# Side-chain swaps in a nanobody designed against a bacterial STAS domain protein

The target is a bacterial protein containing a STAS domain, and the sequence here may represent just one domain of it. The site lies toward the C-terminus, across helical segments, a short strand and adjoining loops.

Target sequence: MNKPVECHIRVDPPWLMINPVGYFAEALGKKLTESVKAVNLQGLKYVIFDFSEAPVVNSNGLAALIDICENLQDTHHLEIGFCKMSNLVLEAFQIAGMNQVGTLFATVEEAKAYFGS

Starting nanobody (VHH): QVQLQESGGGLVQAGGSLRLSCAASGTSLSIYNVGWYRQAPGKEREFVATIDRRRRTDYADSVKGRFTISRDNAKNTVYLQMNSLKPEDTAVYYCAVTLLAGTRNEENYDYWGQGTQVTVSS

Predicted structure:
Amino acid sequence: MNKPVECHIRVDPPWLMINPVGYFAEALGKKLTESVKAVNLQGLKYVIFDFSEAPVVNSNGLAALIDICENLQDTHHLEIGFCKMSNLVLEAFQIAGMNQVGTLFATVEEAKAYFGS
Amino acid sequence: QVQLQESGGGLVQAGGSLRLSCAASGTSLSIYNVGWYRQAPGKEREFVATIDRRRRTDYADSVKGRFTISRDNAKNTVYLQMNSLKPEDTAVYYCAVTLLAGTRNEENYDYWGQGTQVTVSS
């Protein structure tokens, strides 16, 4: 059963808050790519992904996420935080070495404190 | 299989110093953030210090300025240098690891050592 995917973005300088919703696979990855490209990144320093509504990821979604994060880091110099991952997402992130891509946090509040310090 | 072994505890007089070590096997500590916790008899386990993969540190107010956490990834070991020890520092000290940065919450730590006793006499 294919549920609709959404990607909620909130700009709160210096923060870019991204909340993917649904199964993080190819469709959500494409939605995220398109949504991020539409954002004015001026004045932003940090990207916070909140995975509380994206409890499962597959290899296609993960590849898309890596590509997006690398672009944000390389071309826009943003630091990346991943928050509120389910145990399944955290396991996938560990296997893929996502701690080389960004920093992993339990909560958004801890991510903001970490980067703001 | 991740295993953590603390060492360096013992009996020391107030004002003295000890250096605790936390050696890991079955994994590389380079992928983990490391925390030290302690538990005195009859008390809940409490946060002492953390060091993340990038060597950023955090300390409980009660130990700040006296304790220093450090890591040597080549030796797969984390250290807690404890200076100006007080009787209130008497506890079993545990090291623990997590993939999650910037957290004092012990529930976020995946693997724990068995602990080493530190006793500070007056």
């Amino acid at each position: 059963m294919n549920k609709p995917v959404e990607c909620h973005i909130r700009v709160d300088p210096p923060w870019l808050m991204i909340n993917p919703v649904g199964y993080f696979a190819e469709a959500l990855g494409k939605k995220l790519t398109e949504s991020v490209k539409a954002v004015n990144l001026q004045g932003l320093k940090y990207v916070i992904f909140d995975f509380s509504e994206a409890p499962v990821v597959n290899s296609n979604g993960l590849a898309a996420l890596i590509d997006i994060c690398e672009n944000l880091q390389d071309t826009h110099h943003l630091e990346i935080g991943f928050c509120k991952m389910s145990n399944l997402v955290l396991e996938a992130f560990q296997i893929a070495g996502m701690n080389q891509v960004g920093t992993l946090f339990a909560t958004v509040e801890e991510a903001k404190a970490y980067f703001g310090s | 299989q991740v295993q953590l072994q603390e060492s360096g505890g013992g009996l020391v007089q107030a004002g003295g110093s000890l250096r605790l070590s936390c050696a890991a096997s079955g994994t590389s500590l380079s992928i983990y953030n490391v925390g030290w916790y302690r538990q005195a008899p009859g008390k809940e386990r409490e946060f002492v210090a953390t060091i993340d993969r990038r060597r950023r540190t955090d300390y409980a107010d009660s130990v700040k300025g006296r304790f220093t956490i450090s890591r040597d990834n080549a030796k797969n070991t984390v250290y807690l240098q404890m200076n100006s020890l007080k009787p209130e520092d008497t506890a079993v000290y545990y090291c623990a690891v997590t993939l999650l940065a910037g957290t004092r919450n012990e529930e976020n730590y995946d693997y724990w050592g068995q602990g080493t006793q530190v006793t500070v006499s007056s």

All structures and outcomes are computed predictions, and none has been tested experimentally. Numbering is sequential along each chain and follows no antibody scheme. Every swap is in the binder, and each mutant is compared with the parent, the best design up to that point.

## 1. D52H and L99I

Binder Asp52, in CDR2, hydrogen-bonds to and rests against target Tyr114, while Leu99, in CDR3, lies on target Leu90 and Gln94. With both swaps applied, predicted binding is reduced.

His52 still touches Tyr114 but loses the hydrogen bond. Ile99 keeps the old contacts and adds target Leu104, and binder Tyr32 bonds to Gln94. The lost bond may outweigh these gains, although the swaps cannot be judged separately.

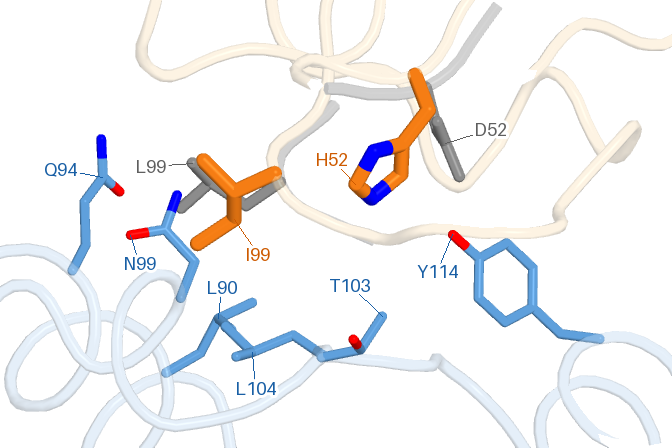
L99I and D52H with target Leu90, Gln94, Leu104 and Tyr114, showing old side chains in gray, new ones in orange and target residues in blue. Each close-up shows one of several predicted models, with close polar atoms joined by dashes; the text counts only contacts that most of the models share.

## 2. T103M

Binder Thr103, in CDR3, hydrogen-bonds to Glu110 on a target helix. With T103M, the modelled association deteriorates sharply.

The mutant has no reliable placement on the target. Methionine is longer and lacks a hydroxyl, so it probably leaves the carboxylate without its partner.

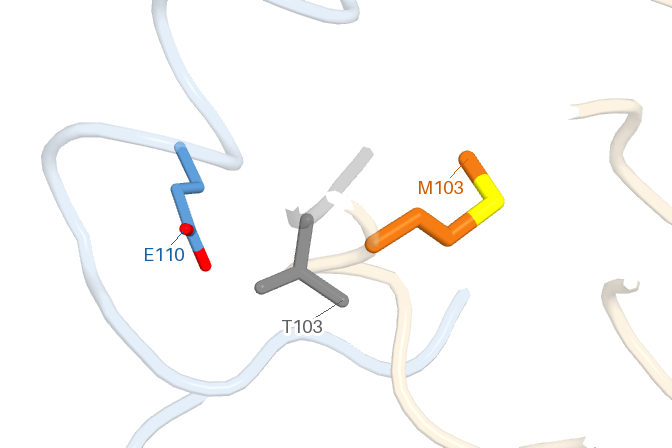
T103M, overlaid on the parent's pose, with target Glu110.

## 3. G102E

Binder Gly102, in CDR3, only grazes target Glu110 and Tyr114. The takeaway for G102E is that predicted binding falls steeply.

No dependable bound structure emerges. The position may have no room for a side chain, or may need glycine's backbone freedom, and an acid near Glu110 could add repulsion.

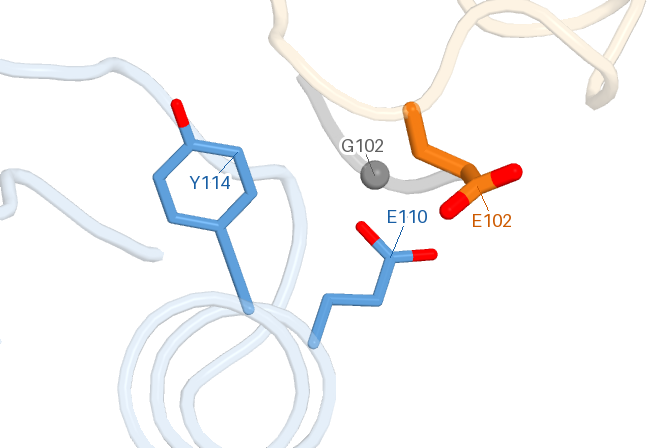
G102E with target Glu110 and Tyr114.

## 4. N108R

Binder Asn108, later in CDR3, brushes target Ala106. With N108R applied, binding is expected to stay about the same, and the parent is kept.

Arg108 settles against Ala106 and forms a salt bridge with target Glu110. The new contacts bring no evident gain, perhaps because an exposed ion pair barely repays the cost of ordering a flexible side chain.

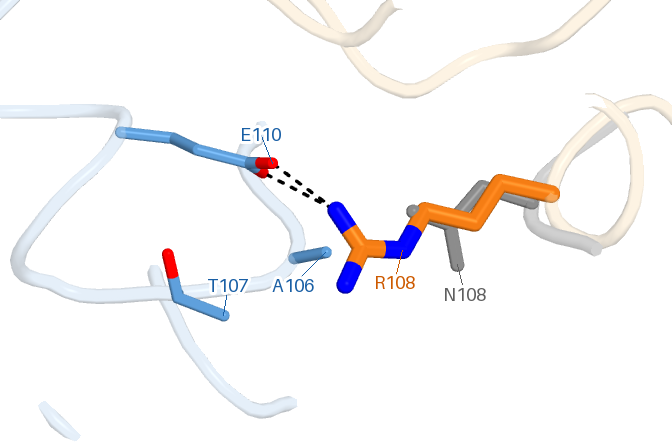
N108R with target Ala106, Thr107 and Glu110.

## 5. R56K and L100F

Binder Arg56, in CDR2, lies against target Tyr114 and hydrogen-bonds to its backbone. Leu100, in CDR3, covers target Leu90, Leu104, Phe105 and Ala106. With these swaps, the predicted association improves, and the mutant becomes the parent.

Lys56 preserves both interactions and adds a hydrogen bond to target Ser117. Phe100 meets the same residues as leucine, and binder Ala101 now also contacts Tyr114. An aromatic ring may fill this nonpolar patch more fully, but either swap could account for the gain.

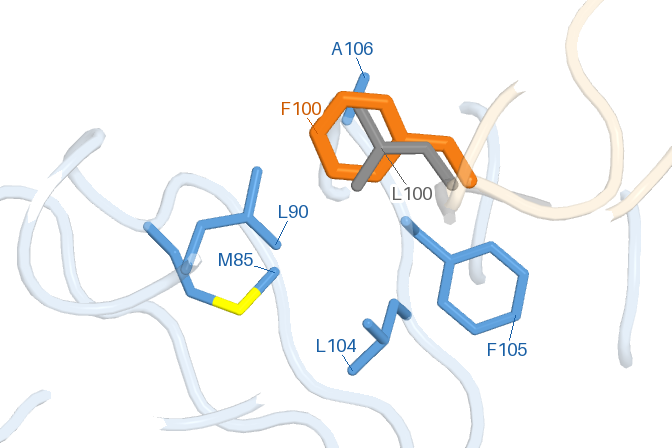
L100F with target Met85, Leu90, Leu104, Phe105 and Ala106.

## 6. G102S

Binder Gly102 still makes only glancing contact with target Glu110 and Tyr114. For G102S, the result is a large drop in predicted binding.

Ser102 presses on Glu110, binder Asn105 bonds to that glutamate, and binder Ile31 gains contacts with target Gln94 and Asn99. However, Asp52 loses its hydrogen bond to Tyr114, and Lys56 lets go of Tyr114 altogether. Even a small, neutral side chain appears to shift the binder and loosen the hold of CDR2.

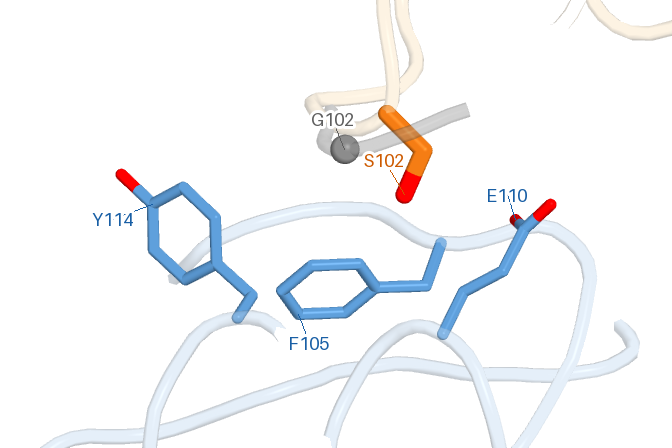
G102S with target Phe105, Glu110 and Tyr114.

## 7. R53M

Binder Arg53, in CDR2, rests on target Asn99 and hydrogen-bonds to its backbone. With R53M applied, predicted binding is enhanced, and the swap is carried forward.

Met53 stays against Asn99, while neighboring binder Arg54 takes over the backbone bond. Methionine thus seems to supply the packing without sacrificing the polar link, and it may also ease charge crowding in an arginine-rich loop.

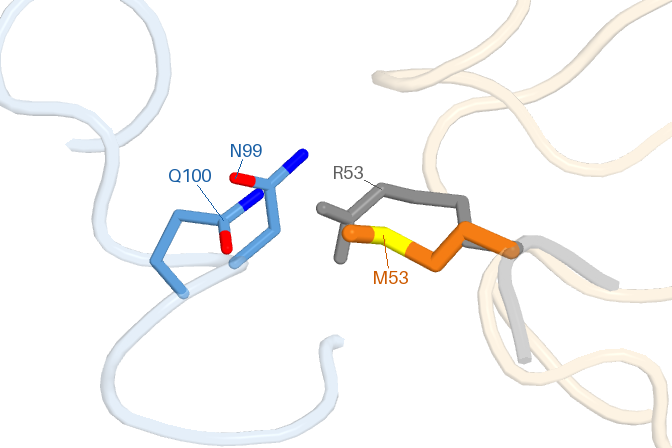
R53M with target Asn99 and Gln100.

## 8. G102N

In the new parent, binder Gly102 again sits just within reach of target Glu110 and Tyr114. With G102N, the computed association weakens greatly.

Asn102 contacts Glu110, and binder Tyr32 and Asn105 bond to target Gln94 and Glu110, respectively. Meanwhile, Asp52 separates from Tyr114, and Arg54 loses its bond to the target Asn99 backbone. As with serine, making room for a side chain probably costs CDR2 its footing.

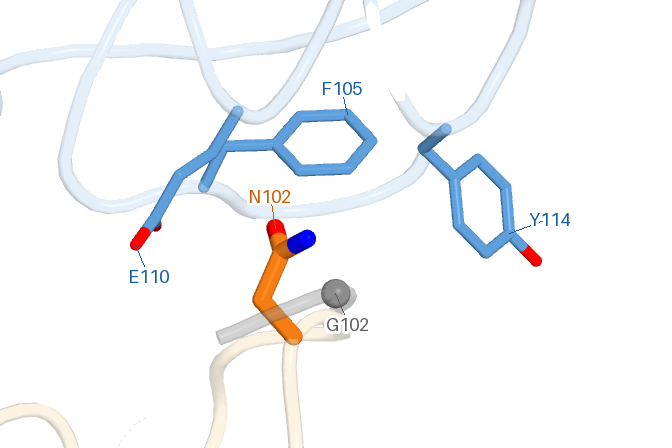
G102N with target Phe105, Glu110 and Tyr114.

## 9. G102P

This swap puts a rigid ring at binder Gly102, which skims target Glu110 and Tyr114. The verdict on G102P is far weaker predicted binding.

The complex cannot be modelled with confidence. Proline adds bulk and restricts the backbone, so the result fits a need for either space or flexibility.

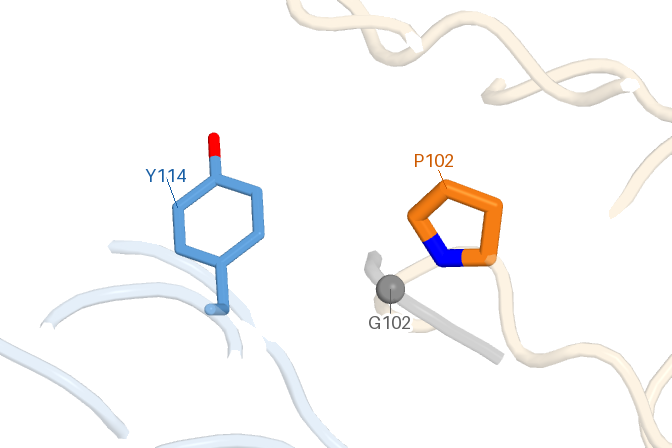
G102P, overlaid on the parent's pose, with target Tyr114.

## 10. A101S and N108S

Binder Ala101 forms a backbone-to-backbone hydrogen bond with target Leu104 and nestles against target Phe105 and Tyr114. Binder Asn108 lightly touches target Ala106 and Glu110. With both serines in place, binding is expected to be reduced.

Ser101 retains all of alanine's contacts, and Ser108 grazes only Ala106. These small differences do not explain the decline. A hydroxyl may be unwelcome between aromatic rings, but that swap is not tested alone.

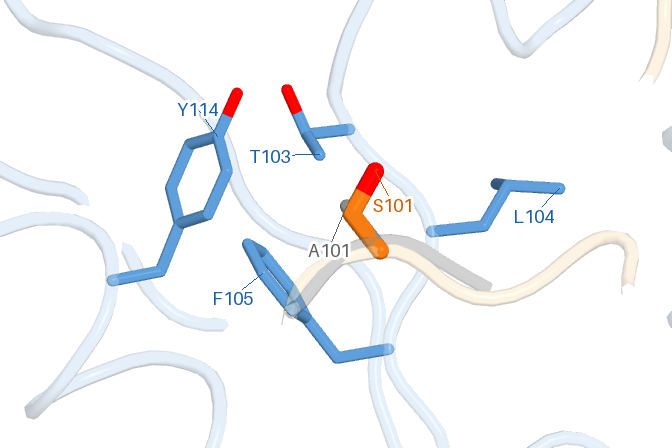
A101S with target Thr103, Leu104, Phe105 and Tyr114.

## 11. N108H

Binder Asn108 is in marginal contact with target Ala106 and Glu110. With N108H, the modelled association deteriorates.

His108 leans on Ala106 without the salt bridge that arginine forms. The contacts give no clear cause for the loss, but extra packing here again brings no benefit.

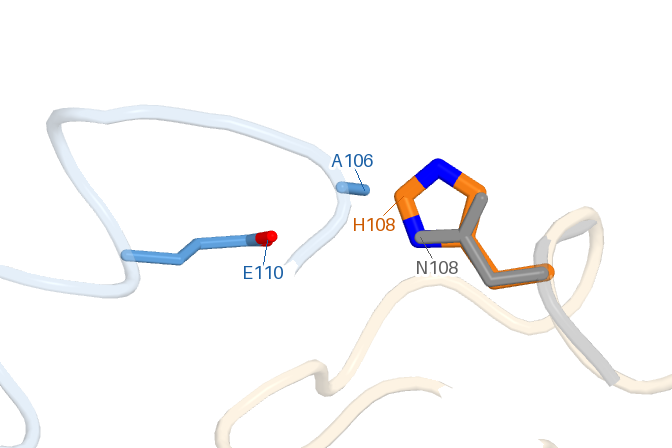
N108H with target Ala106 and Glu110.

## 12. K56D and L99H

Binder Lys56 lies along target Tyr114 and hydrogen-bonds to its backbone and to Ser117. Binder Leu99 rests on target Leu90 and Gln94. The takeaway for this pair is that predicted binding worsens.

Asp56 makes only a hydrogen bond to Tyr114. His99 touches and bonds to Gln94 but leaves Leu90, and binder Arg54 loses its bonds to target Asn99 and Thr103. The new polar contacts apparently cannot offset these losses, and either swap may be responsible.

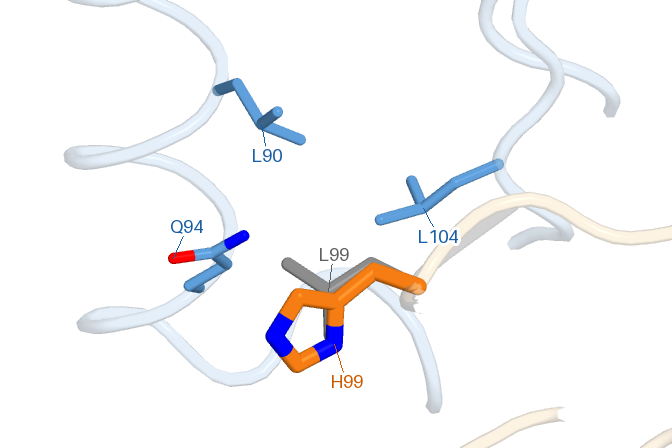
L99H with target Leu90, Gln94 and Leu104.

## 13. L99K and G102E

Binder Leu99 covers target Leu90 and Gln94, and binder Gly102 lies at the edge of target Glu110 and Tyr114. With these swaps applied, predicted binding is greatly reduced.

No credible docking is found. G102E alone has the same effect in an earlier parent, so this mutant says little about lysine at position 99.

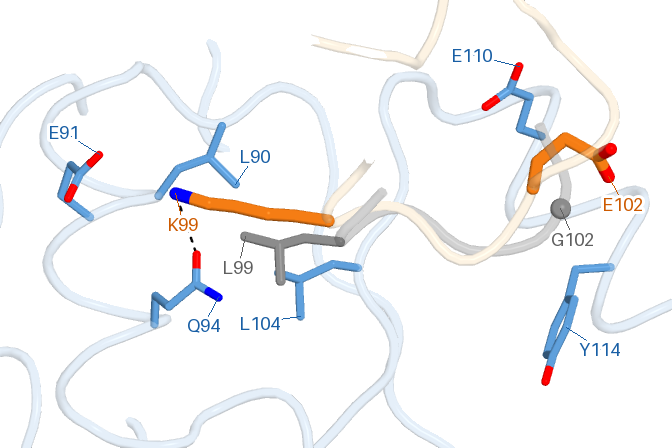
L99K and G102E with target Leu90, Glu91, Gln94, Glu110 and Tyr114.

## 14. K56E and L99Y

Binder Lys56 links to target Tyr114 and Ser117, while Leu99 spans target Leu90 and Gln94. With this pair, the computed association declines.

Glu56 remains against Tyr114 but forms neither of lysine's hydrogen bonds, and Tyr99 touches only Gln94. An acid cannot donate a bond to a backbone carbonyl, and it may be repelled by the target's nearby C-terminus. Losing Leu90 could matter as well.

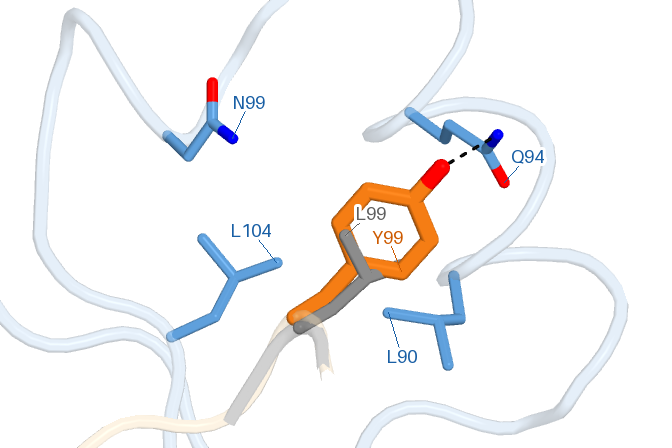
L99Y with target Leu90, Gln94, Asn99 and Leu104.

## 15. D52S

Binder Asp52 sits against target Tyr114 and hydrogen-bonds to it. For D52S, predicted binding improves, and this mutant replaces the parent.

Ser52 keeps both interactions, and the bond from binder Lys56 to target Ser117 moves to that residue's backbone. Serine probably offers the same hydrogen bond without the cost of partly burying a charge. Unlike histidine, it is also compact.

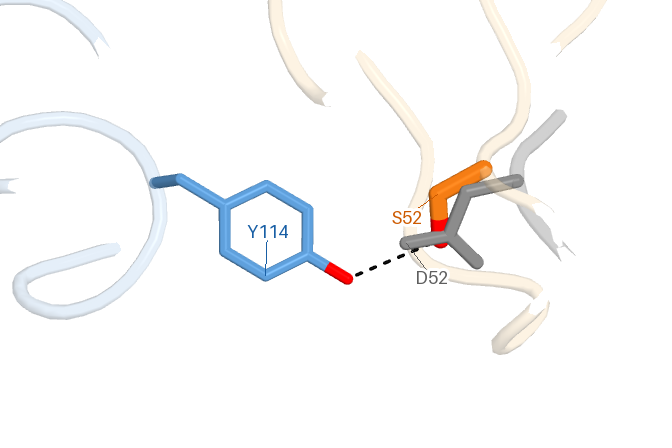
D52S with target Tyr114.

## 16. L99P

Binder Leu99 contacts target Leu90 and Gln94. With L99P applied, predicted binding is roughly maintained, and the parent stays.

Pro99 keeps Leu90 but gives up Gln94, while binder Lys56 regains a bond to the target Ser117 side chain. This suggests that contact with Gln94 is dispensable if a nonpolar group still meets Leu90.

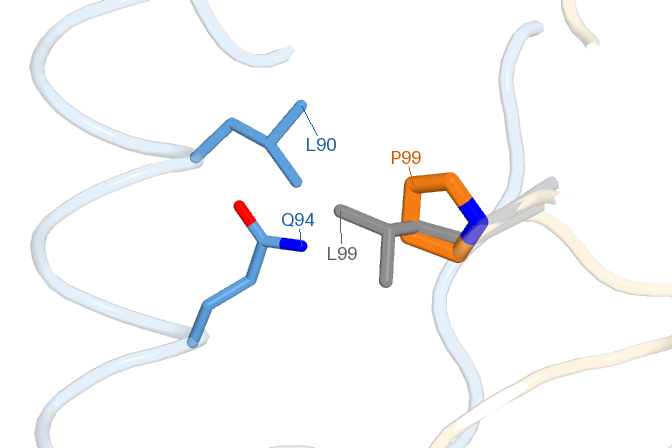
L99P with target Leu90 and Gln94.

## 17. K56I and A101L

Binder Lys56 lies against target Tyr114 and Ser117 and bonds to the backbone of each. Binder Ala101 pairs with the target Leu104 backbone beside Phe105 and Tyr114. With these swaps, the modelled association deteriorates severely.

The mutant's position on the target is uncertain. Isoleucine cannot make lysine's side-chain hydrogen bonds, and leucine may be too large for alanine's niche, so either could be the cause.

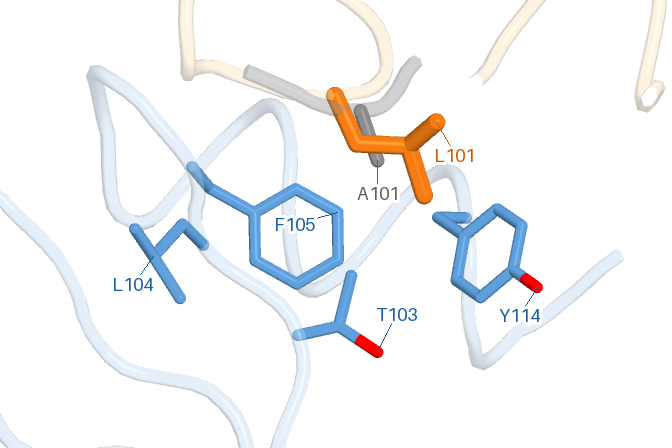
A101L with target Thr103, Leu104, Phe105 and Tyr114.

## 18. S52R

Binder Ser52 touches and hydrogen-bonds to target Tyr114. The takeaway for S52R is a major loss of predicted binding.

No trustworthy complex is obtained. Arginine is probably too long for a space that suits serine, and it adds positive charge near binder Arg54 and Lys56.

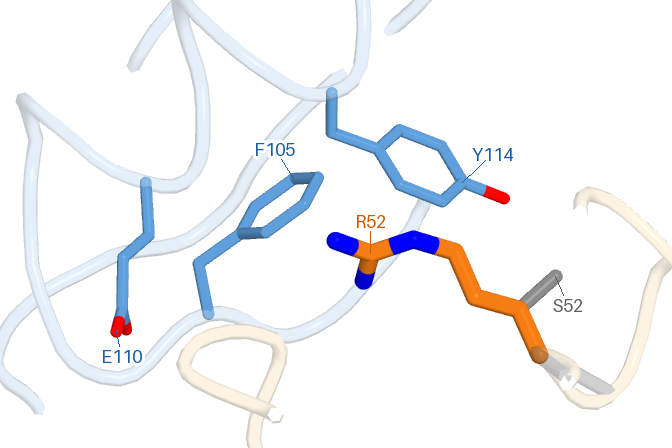
S52R, overlaid on the parent's pose, with target Phe105, Glu110 and Tyr114.

## The final design and what the target favors

The best design is mutant 15, which carries D52S, R53M, R56K and L100F. Its interface is modelled with confidence, and its predicted binding is far better than that of the starting nanobody.

Final sequence: QVQLQESGGGLVQAGGSLRLSCAASGTSLSIYNVGWYRQAPGKEREFVATISMRRKTDYADSVKGRFTISRDNAKNTVYLQMNSLKPEDTAVYYCAVTLFAGTRNEENYDYWGQGTQVTVSS

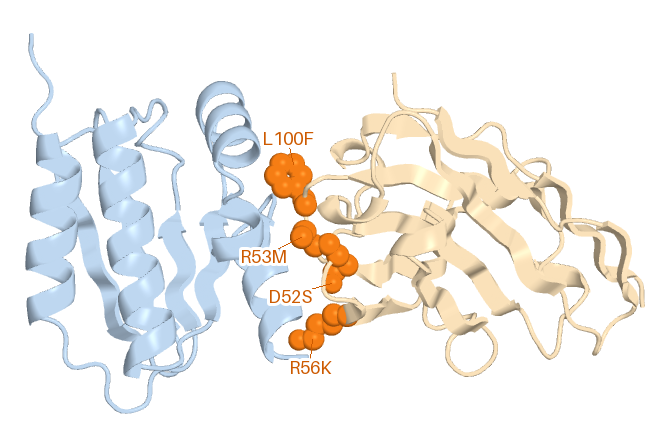
The final complex, with the target in pale blue, the binder in pale orange and side chains that differ from the start as orange spheres.

In CDR3, the predictions favor nonpolar cover for the target patch of Leu90, Leu104, Phe105 and Ala106, provided by leucine or proline at position 99 and phenylalanine at 100. Binder Ala101 pairs with the Leu104 backbone and fits beside Phe105 and Tyr114. Glycine is strongly preferred at 102, and the hydroxyl of binder Thr103 serves target Glu110.

In CDR2, they favor a small, neutral hydrogen-bonding residue at 52 to meet target Tyr114, and methionine at 53 against target Asn99. Arg54, never varied, bonds to target Thr103 and to the backbone of target Asn99 and Gly102. Lysine at 56 reaches the backbone of target Tyr114 and Ser117.

The predictions argue most clearly against replacing binder Gly102, or placing methionine at 103 or arginine at 52. Evidence from paired swaps also cautions, less firmly, against acidic or nonpolar residues at 56, polar rings at 99, and larger or polar residues at 101. Added contacts at 108 bring no predicted gain.